# A helical minibinder on the loops of a DUF192 protein

The starting design is a 94-residue helical minibinder, set against a DUF192 domain-containing protein from an Acidobacteriota bacterium.

Target sequence: MLRVGFALALLVACSGPSPAEQAAGSSGAVVFPDDTRVRVEIADTAATRERGLMFRESMAENEGMIFVFDASGFYPFWMKDTLIPLDMLWVDAGGRVVSIANSVPPCRADPCPTYSPEADALYVVEVVSGFAKTHGVEVGDALTLVGLP

Starting binder: MSLKEELIEEVKEELMEKFGMKNPKNAEYLARILVEEFLEIAREYKDSATYDELVDLMNRVFGERFGRFPSFKEFAKYFDDIFREEWERIKKSQ

The two are predicted to dock like this:
Amino acid sequence: MLRVGFALALLVACSGPSPAEQAAGSSGAVVFPDDTRVRVEIADTAATRERGLMFRESMAENEGMIFVFDASGFYPFWMKDTLIPLDMLWVDAGGRVVSIANSVPPCRADPCPTYSPEADALYVVEVVSGFAKTHGVEVGDALTLVGLP
Amino acid sequence: MSLKEELIEEVKEELMEKFGMKNPKNAEYLARILVEEFLEIAREYKDSATYDELVDLMNRVFGERFGRFPSFKEFAKYFDDIFREEWERIKKSQ
Repeated sequence: MLRVGFALALLVACSGPSPAEQAAGSSGAVVFPDDTRVRVEIADTAATRERGLMFRESMAENEGMIFVFDASGFYPFWMKDTLIPLDMLWVDAGGRVVSIANSVPPCRADPCPTYSPEADALYVVEVVSGFAKTHGVEVGDALTLVGLP
Repeated sequence: MSLKEELIEEVKEELMEKFGMKNPKNAEYLARILVEEFLEIAREYKDSATYDELVDLMNRVFGERFGRFPSFKEFAKYFDDIFREEWERIKKSQ
């Protein structure tokens, strides 16, 4: 009866695709404590998280990517086929920076090293190399995450 | 030390040596995930899958957990002897 009982989910589904379902865009923003706003692509599926910023030849200083996971956990990252250096920011569910890898170099030859956070995170933000230093981003800082699903 | 714990230690050492994991506790944690997931899937499919099919299944299951991080297939390039040998042992067991 669960399937028949949740045919009553038609009461919810009868609204059709909501603007949120249709407009669940691939982009959002991260606002840093100095009020710098970075436009981010959103990687919130296994496929988009695996792809990440692979093969990007450049990225603007006000652009980045936010990786969104289903649960807080240990999420080490690598730079295989990433052609530009990046800063990596691990961010917890409350929007606080819990770990930073500064100026992580590109990697084009296997095996590529991995970069591990010091604490569990729910998000990882990748920005251009040197961003954290330029903007004084430190562990413990609160970020504002905008437009995430 | 159990055979599972021996596998975990071998995988931990490779993670530290080949993939630059500097913190042994992090390497052990990841090694435990890899080994425990591998053993669970290998035992379930020992009578119905080839090793290559097992690697493909493991790659899908493992790949959903992480972001920009080595897939199971990428790990298997370096752990192949460890996991293939254990697969053969599982196929011979009850």

The site consists mostly of target loops, especially the stretches from Phe74 to Thr82 and Asp110 to Pro117, flanked by a helix carrying Ala46 and Arg49. The binder lays the loop between its third and fourth helices across this surface. Its first and fourth helices meet the target near Pro111, and its second touches the target's Phe74.

All structures and outcomes here come from computation, and none has been measured in the lab. Each mutant is compared with the baseline, the best design up to that point.

## The central loop and its neighbouring helices

What happens when the binder's arginine 65, in the third helix, is changed to valine? The mutation is predicted to be deleterious. Both side chains only graze the target's Phe69 and Tyr75, but next door the binder's Phe66 loses contact with target Pro76. Valine's branched side chain is a poor fit for helices, so it may disturb the approach to the loop. The baseline stays.

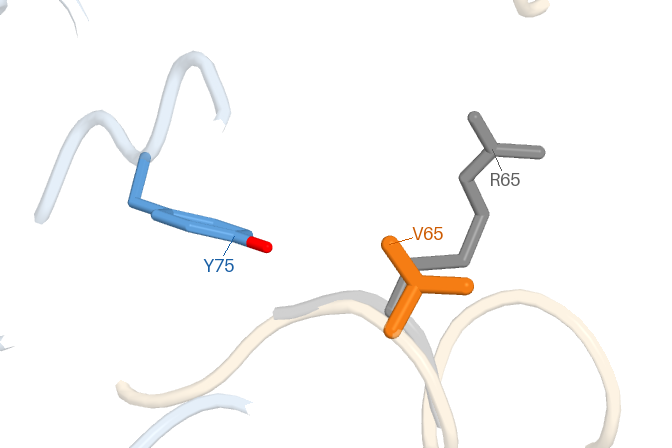
Arginine 65 to valine beside target Tyr75, with the old side chain in gray, the new one in orange and target residues in blue. Each close-up shows one of several predicted models, with close polar atoms joined by dashes; the text follows the consensus of the predictions, so the two can differ.

How does the binder take phenylalanine 19 to methionine, in the first helix, together with proline 70 to serine, in the loop? This mutant comes out far behind, with no reliable placement on the target. In the baseline, Phe19 rests on target Pro111 and hydrogen-bonds through its backbone to Thr114, while Pro70 sits against target Trp78 and Thr114. Both replacements are more flexible, which could loosen this corner, though their effects cannot be separated.

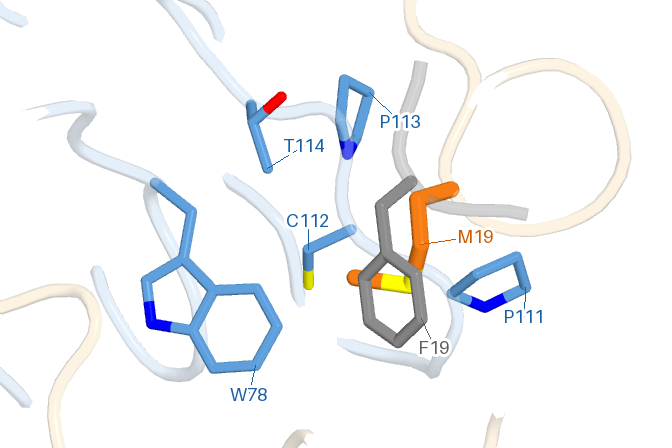
Phenylalanine 19 to methionine, with target Trp78 and Pro111 through Thr114.

What about tyrosine 29 to arginine, in the second helix, plus phenylalanine 66 to tyrosine, in the loop? The pair falls behind in the prediction. Arg29 keeps the contact with target Phe74 and adds a salt bridge to Asp120. Tyr66 stays on target Tyr75 and gains a backbone hydrogen bond to Arg49, but leaves Pro76, and the binder's Phe69 comes off target Thr114. The new polar contacts apparently do not make up for the lost packing, and neither mutation is kept.

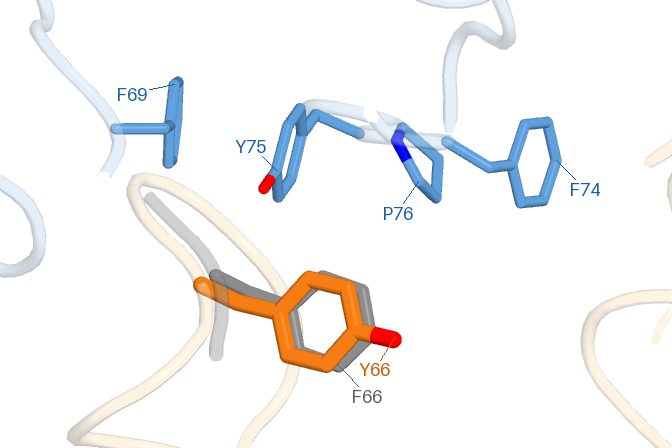
Phenylalanine 66 to tyrosine, with target Phe69, Phe74, Tyr75 and Pro76.

## The fourth helix

What does lysine 77 to tyrosine do in the binder's fourth helix? It is predicted to be beneficial, and this mutant becomes the baseline. Lys77 forms a salt bridge with target Asp110, but also lies close to the target's positively charged Lys80. Tyr77 makes no persistent target contact, while its binder neighbour Tyr78 now leans on Asp110. Relief from charge repulsion, along with that added packing, may be worth more than the salt bridge.

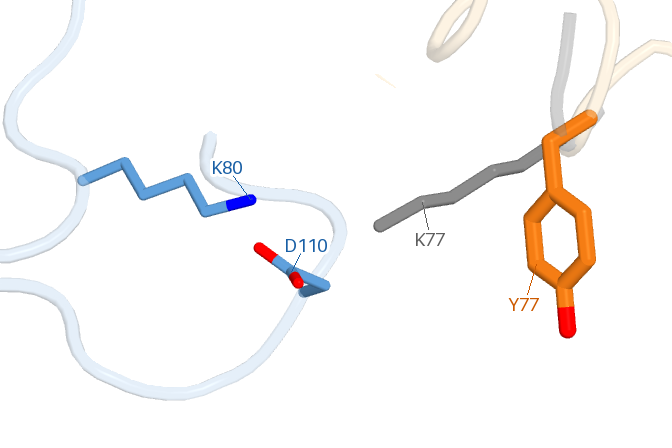
Lysine 77 to tyrosine, near target Lys80 and Asp110.

## The first two helices

How does phenylalanine 19 to tyrosine fare alongside leucine 30 to lysine, in the second helix? The prediction is strongly deleterious, and the binder has no well-defined position. The baseline's Phe19 nestles against target Trp78 and Pro111, a nonpolar setting that may not suit a hydroxyl group. Leu30 has no lasting target contact, so a lysine there might instead upset the binder's own fold. Either mutation could be responsible.

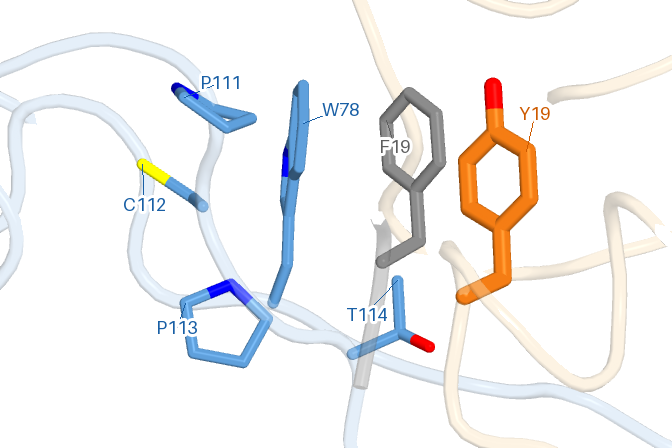
Phenylalanine 19 to tyrosine, with target Trp78 and Pro111 through Thr114.

## The loop and the residues around target Trp78

What if the loop's arginine 68 is changed to methionine? The mutant lands far behind and cannot be placed with confidence. Arg68 hydrogen-bonds to the target's backbone at Glu50 and Lys80, and lies against Arg51, Gly52, Met54, Phe67, Phe77 and Trp78. Its own backbone pairs with those of target Arg49 and Trp78. Methionine is long and can pack, but lacks the side-chain hydrogen-bond donors this pocket seems to need.

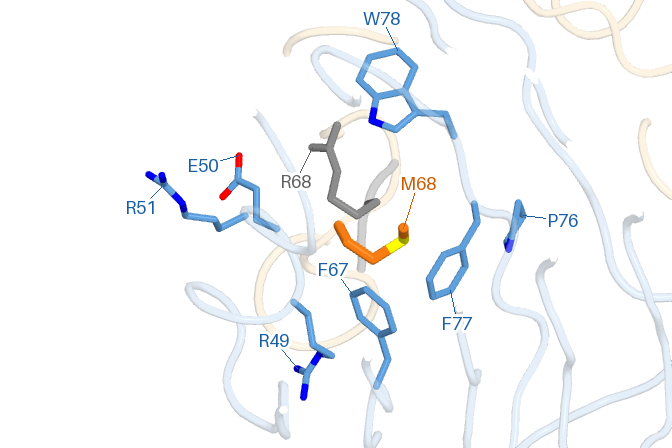
Arginine 68 to methionine, with target Arg49, Glu50, Arg51, Phe67, Phe77 and Trp78.

Next, what comes of phenylalanine 69 to leucine, in the loop, with glutamate 74 to methionine, in the fourth helix? Together they are predicted to be highly deleterious, leaving no dependable model of the complex. The baseline's Phe69 covers target Pro76, Phe77 and Thr114, and its Glu74 touches target Trp78 while forming a salt bridge with Lys80. The mutant gives up both a flat ring and a complementary charge, and either loss could matter.

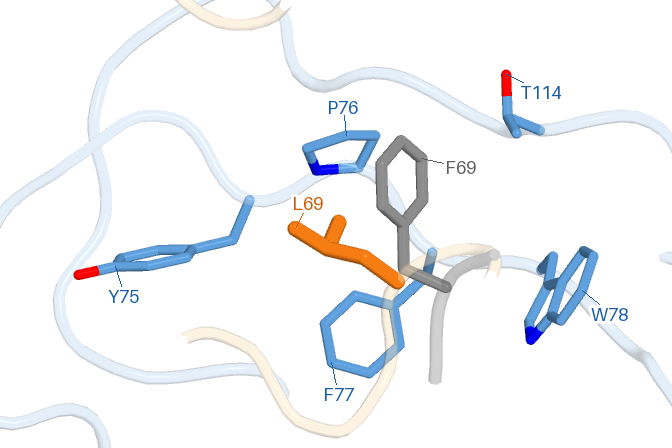
Phenylalanine 69 to leucine, with target Tyr75 through Trp78 and Thr114.

And phenylalanine 66 to tryptophan, paired with glutamate 74 to aspartate? This combination comes out ahead in the prediction, and both mutations join Tyr77 in the baseline. Where Phe66 touches only target Pro76 in the previous baseline, the larger Trp66 spans Tyr75 and Pro76 and makes a backbone hydrogen bond to Arg49. Asp74 preserves the contact with target Trp78 and the salt bridge to Lys80, and the binder's Tyr78 gains a hydrogen bond to target Asp110.

Some contacts go: the binder's Arg68 loses its backbone pairing with target Arg49, and its Phe69 leaves target Phe77. Broader aromatic packing with the charge retained is a plausible explanation for the gain, but neither mutation can be credited alone.

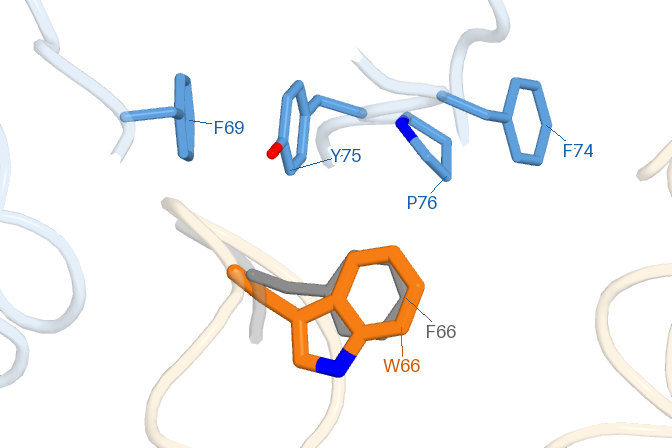
Phenylalanine 66 to tryptophan, with target Phe69, Phe74, Tyr75 and Pro76.

How does this baseline respond to arginine 68 to serine? The predicted effect is severely deleterious, with no clear binding arrangement. Serine can form hydrogen bonds, but it is probably too short to reach the target's backbone at Glu50 and Lys80. It would also leave empty much of the space that arginine fills beside target Met54, Phe67 and Phe77.

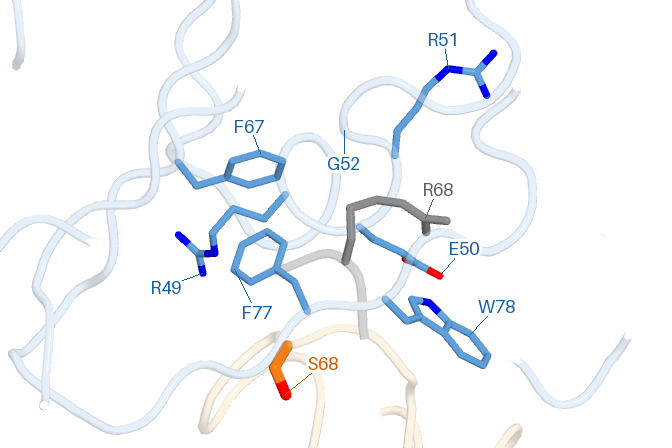
Arginine 68 to serine, laid onto the earlier design's pose, with target Arg49 through Gly52, Phe67, Phe77 and Trp78.

What about arginine 68 to leucine? This mutant trails the baseline by a wide margin, and its position on the target is uncertain. Leucine could offer some hydrophobic surface to the target's aromatic rings, but has no polar tip for the backbone carbonyls. As with methionine, nonpolar bulk alone appears insufficient.

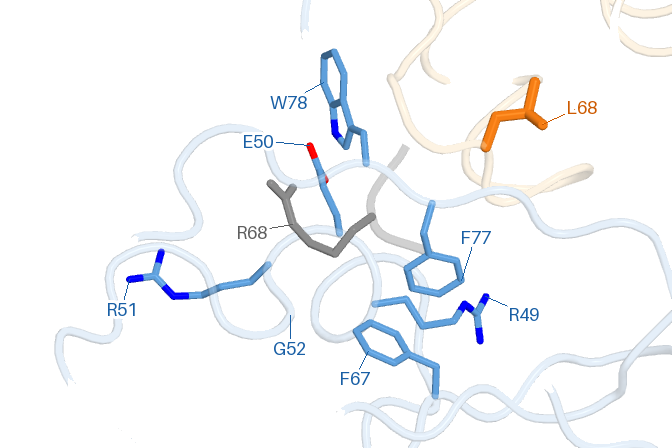
Arginine 68 to leucine, laid onto the earlier design's pose, with target Arg49 through Gly52, Phe67, Phe77 and Trp78.

## The aromatic contacts and the third helix

What is the effect of tyrosine 29 to phenylalanine combined with phenylalanine 69 to leucine? The mutant comes out far behind, and no convincing complex emerges. Phe29 retains a ring like the one that meets target Phe74, whereas Leu69 removes the ring lying on target Pro76 and Thr114. Both mutants containing Leu69 fare badly, which casts suspicion on it, although each carries another mutation.

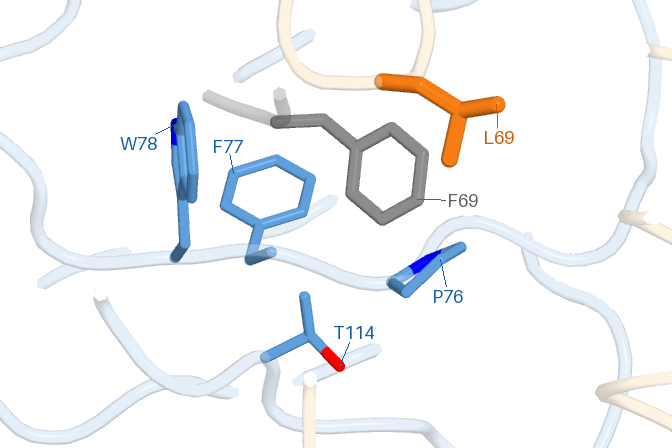
Phenylalanine 69 to leucine, with target Pro76, Phe77, Trp78 and Thr114.

What does arginine 65 to tyrosine bring? It is predicted to be strongly deleterious. Tyr65 settles against target Tyr75, which arginine only brushes, but the binder's Glu64 loses contact with target Ala46. These small changes do not explain so large a drop. As with valine, a neighbour loses a contact, hinting that position 65 influences how this part of the binder sits.

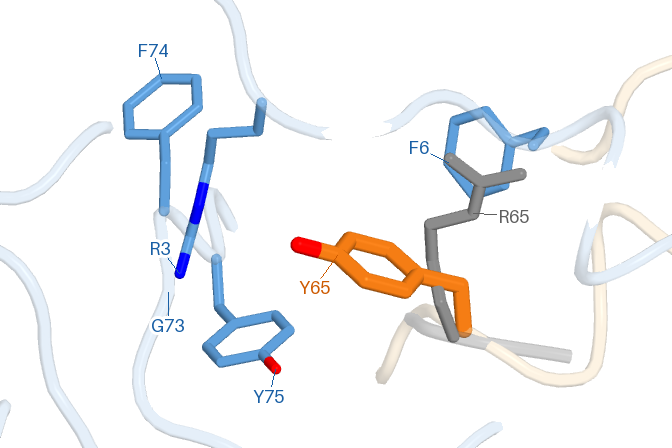
Arginine 65 to tyrosine, with the old binder laid onto the new pose and target Arg3, Phe6, Gly73, Phe74 and Tyr75 shown.

How about arginine 65 to histidine together with proline 70 to alanine? The prediction puts this pair far behind, without a trustworthy placement. Arg65 has little direct contact to lose, while Pro70 fits against target Trp78 and Thr114 and restricts the loop's backbone. Alanine may weaken both roles, but other replacements at 65 are deleterious on their own, so the cause remains open.

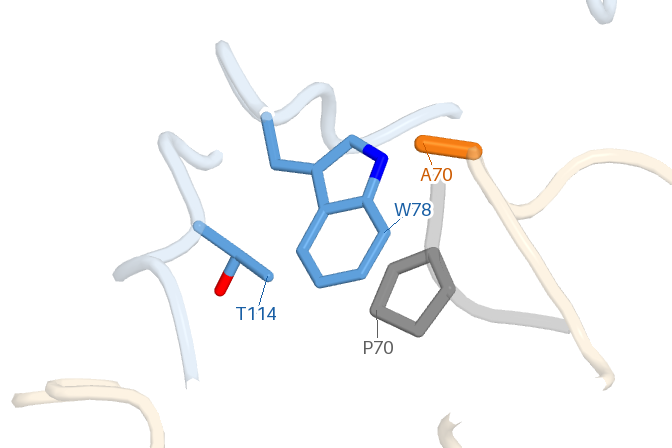
Proline 70 to alanine, laid onto the earlier design's pose, with target Trp78 and Thr114.

## The charged residues in and around the loop

What follows from glutamate 64 to arginine, in the third helix, plus aspartate 74 to asparagine? A large deleterious effect is predicted, and the binder finds no definite position. Glu64 touches target Ala46 and makes a backbone hydrogen bond to Arg49, so an arginine there would put two positive charges close together. Asn74 lacks the charge for a salt bridge with target Lys80. Both changes plausibly work against these positive target residues, in unknown proportions.

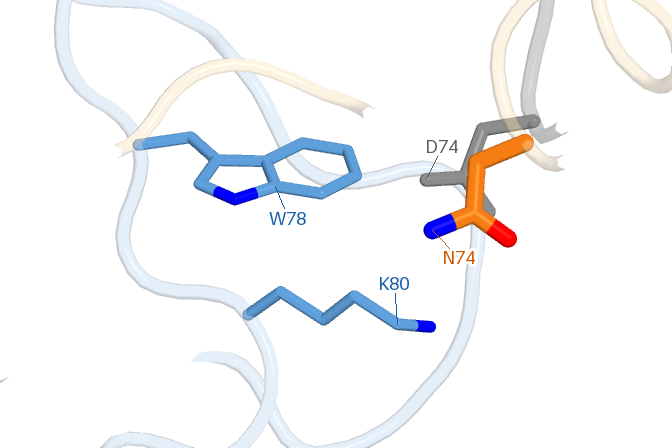
Aspartate 74 to asparagine, with target Trp78 and Lys80.

What happens with arginine 68 to lysine? It comes out far behind in the prediction, with no reliable fit to the target. Lysine keeps the positive charge and much of the length, but its compact amino group differs from arginine's broad, flat guanidinium. Taken with methionine, serine and leucine, this suggests that the pocket needs arginine's shape and spread of donors to engage target Glu50 and Lys80 together.

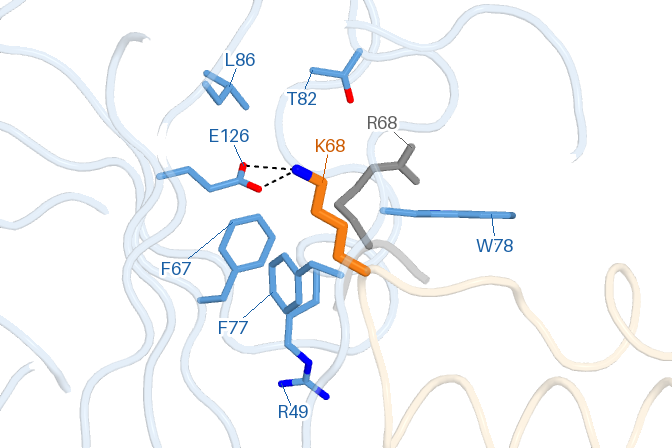
Arginine 68 to lysine, with target Arg49, Phe67, Phe77, Trp78, Thr82, Leu86 and Glu126.

## The whole interface

The best design carries three mutations: phenylalanine 66 to tryptophan, glutamate 74 to aspartate and lysine 77 to tyrosine. It comes out ahead of the starting design in the prediction, and its interface is modelled with confidence.

Best binder: MSLKEELIEEVKEELMEKFGMKNPKNAEYLARILVEEFLEIAREYKDSATYDELVDLMNRVFGERWGRFPSFKDFAYYFDDIFREEWERIKKSQ

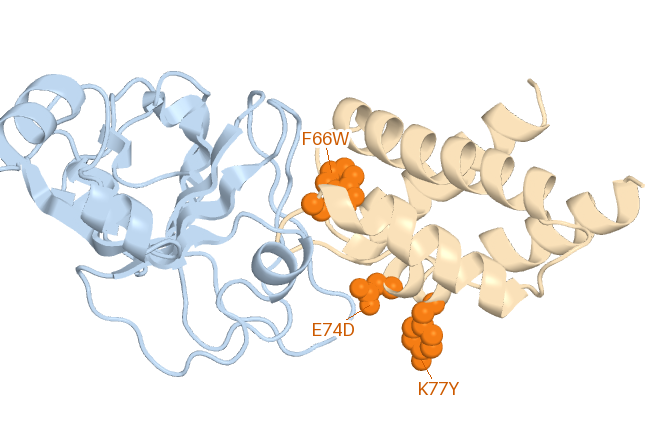
The whole complex, with the target in pale blue, the binder in pale orange and the side chains that differ from the start as orange spheres.

The predictions most clearly favor arginine at binder position 68, where it combines packing with hydrogen bonds to the target's backbone. Around it they favor rings: the binder's Trp66 on target Tyr75 and Pro76, Phe69 on Pro76 and Thr114, Pro70 on Trp78 and Thr114, and Phe19 on Trp78, Pro111 and Thr114. The evidence for these comes from paired mutations, so each is less certain individually.

Facing target Lys80, the predictions favor an acidic side chain at binder position 74 and an uncharged tyrosine over lysine at 77, with the binder's Tyr78 meeting target Asp110. They also support keeping the binder's Glu64 near target Arg49, Tyr29 on target Phe74, and Arg65 despite its slight contact. The changes they disfavor are replacing Arg68, trading the interface rings for smaller or more flexible side chains, and making the binder more positive opposite the target's Arg49 and Lys80.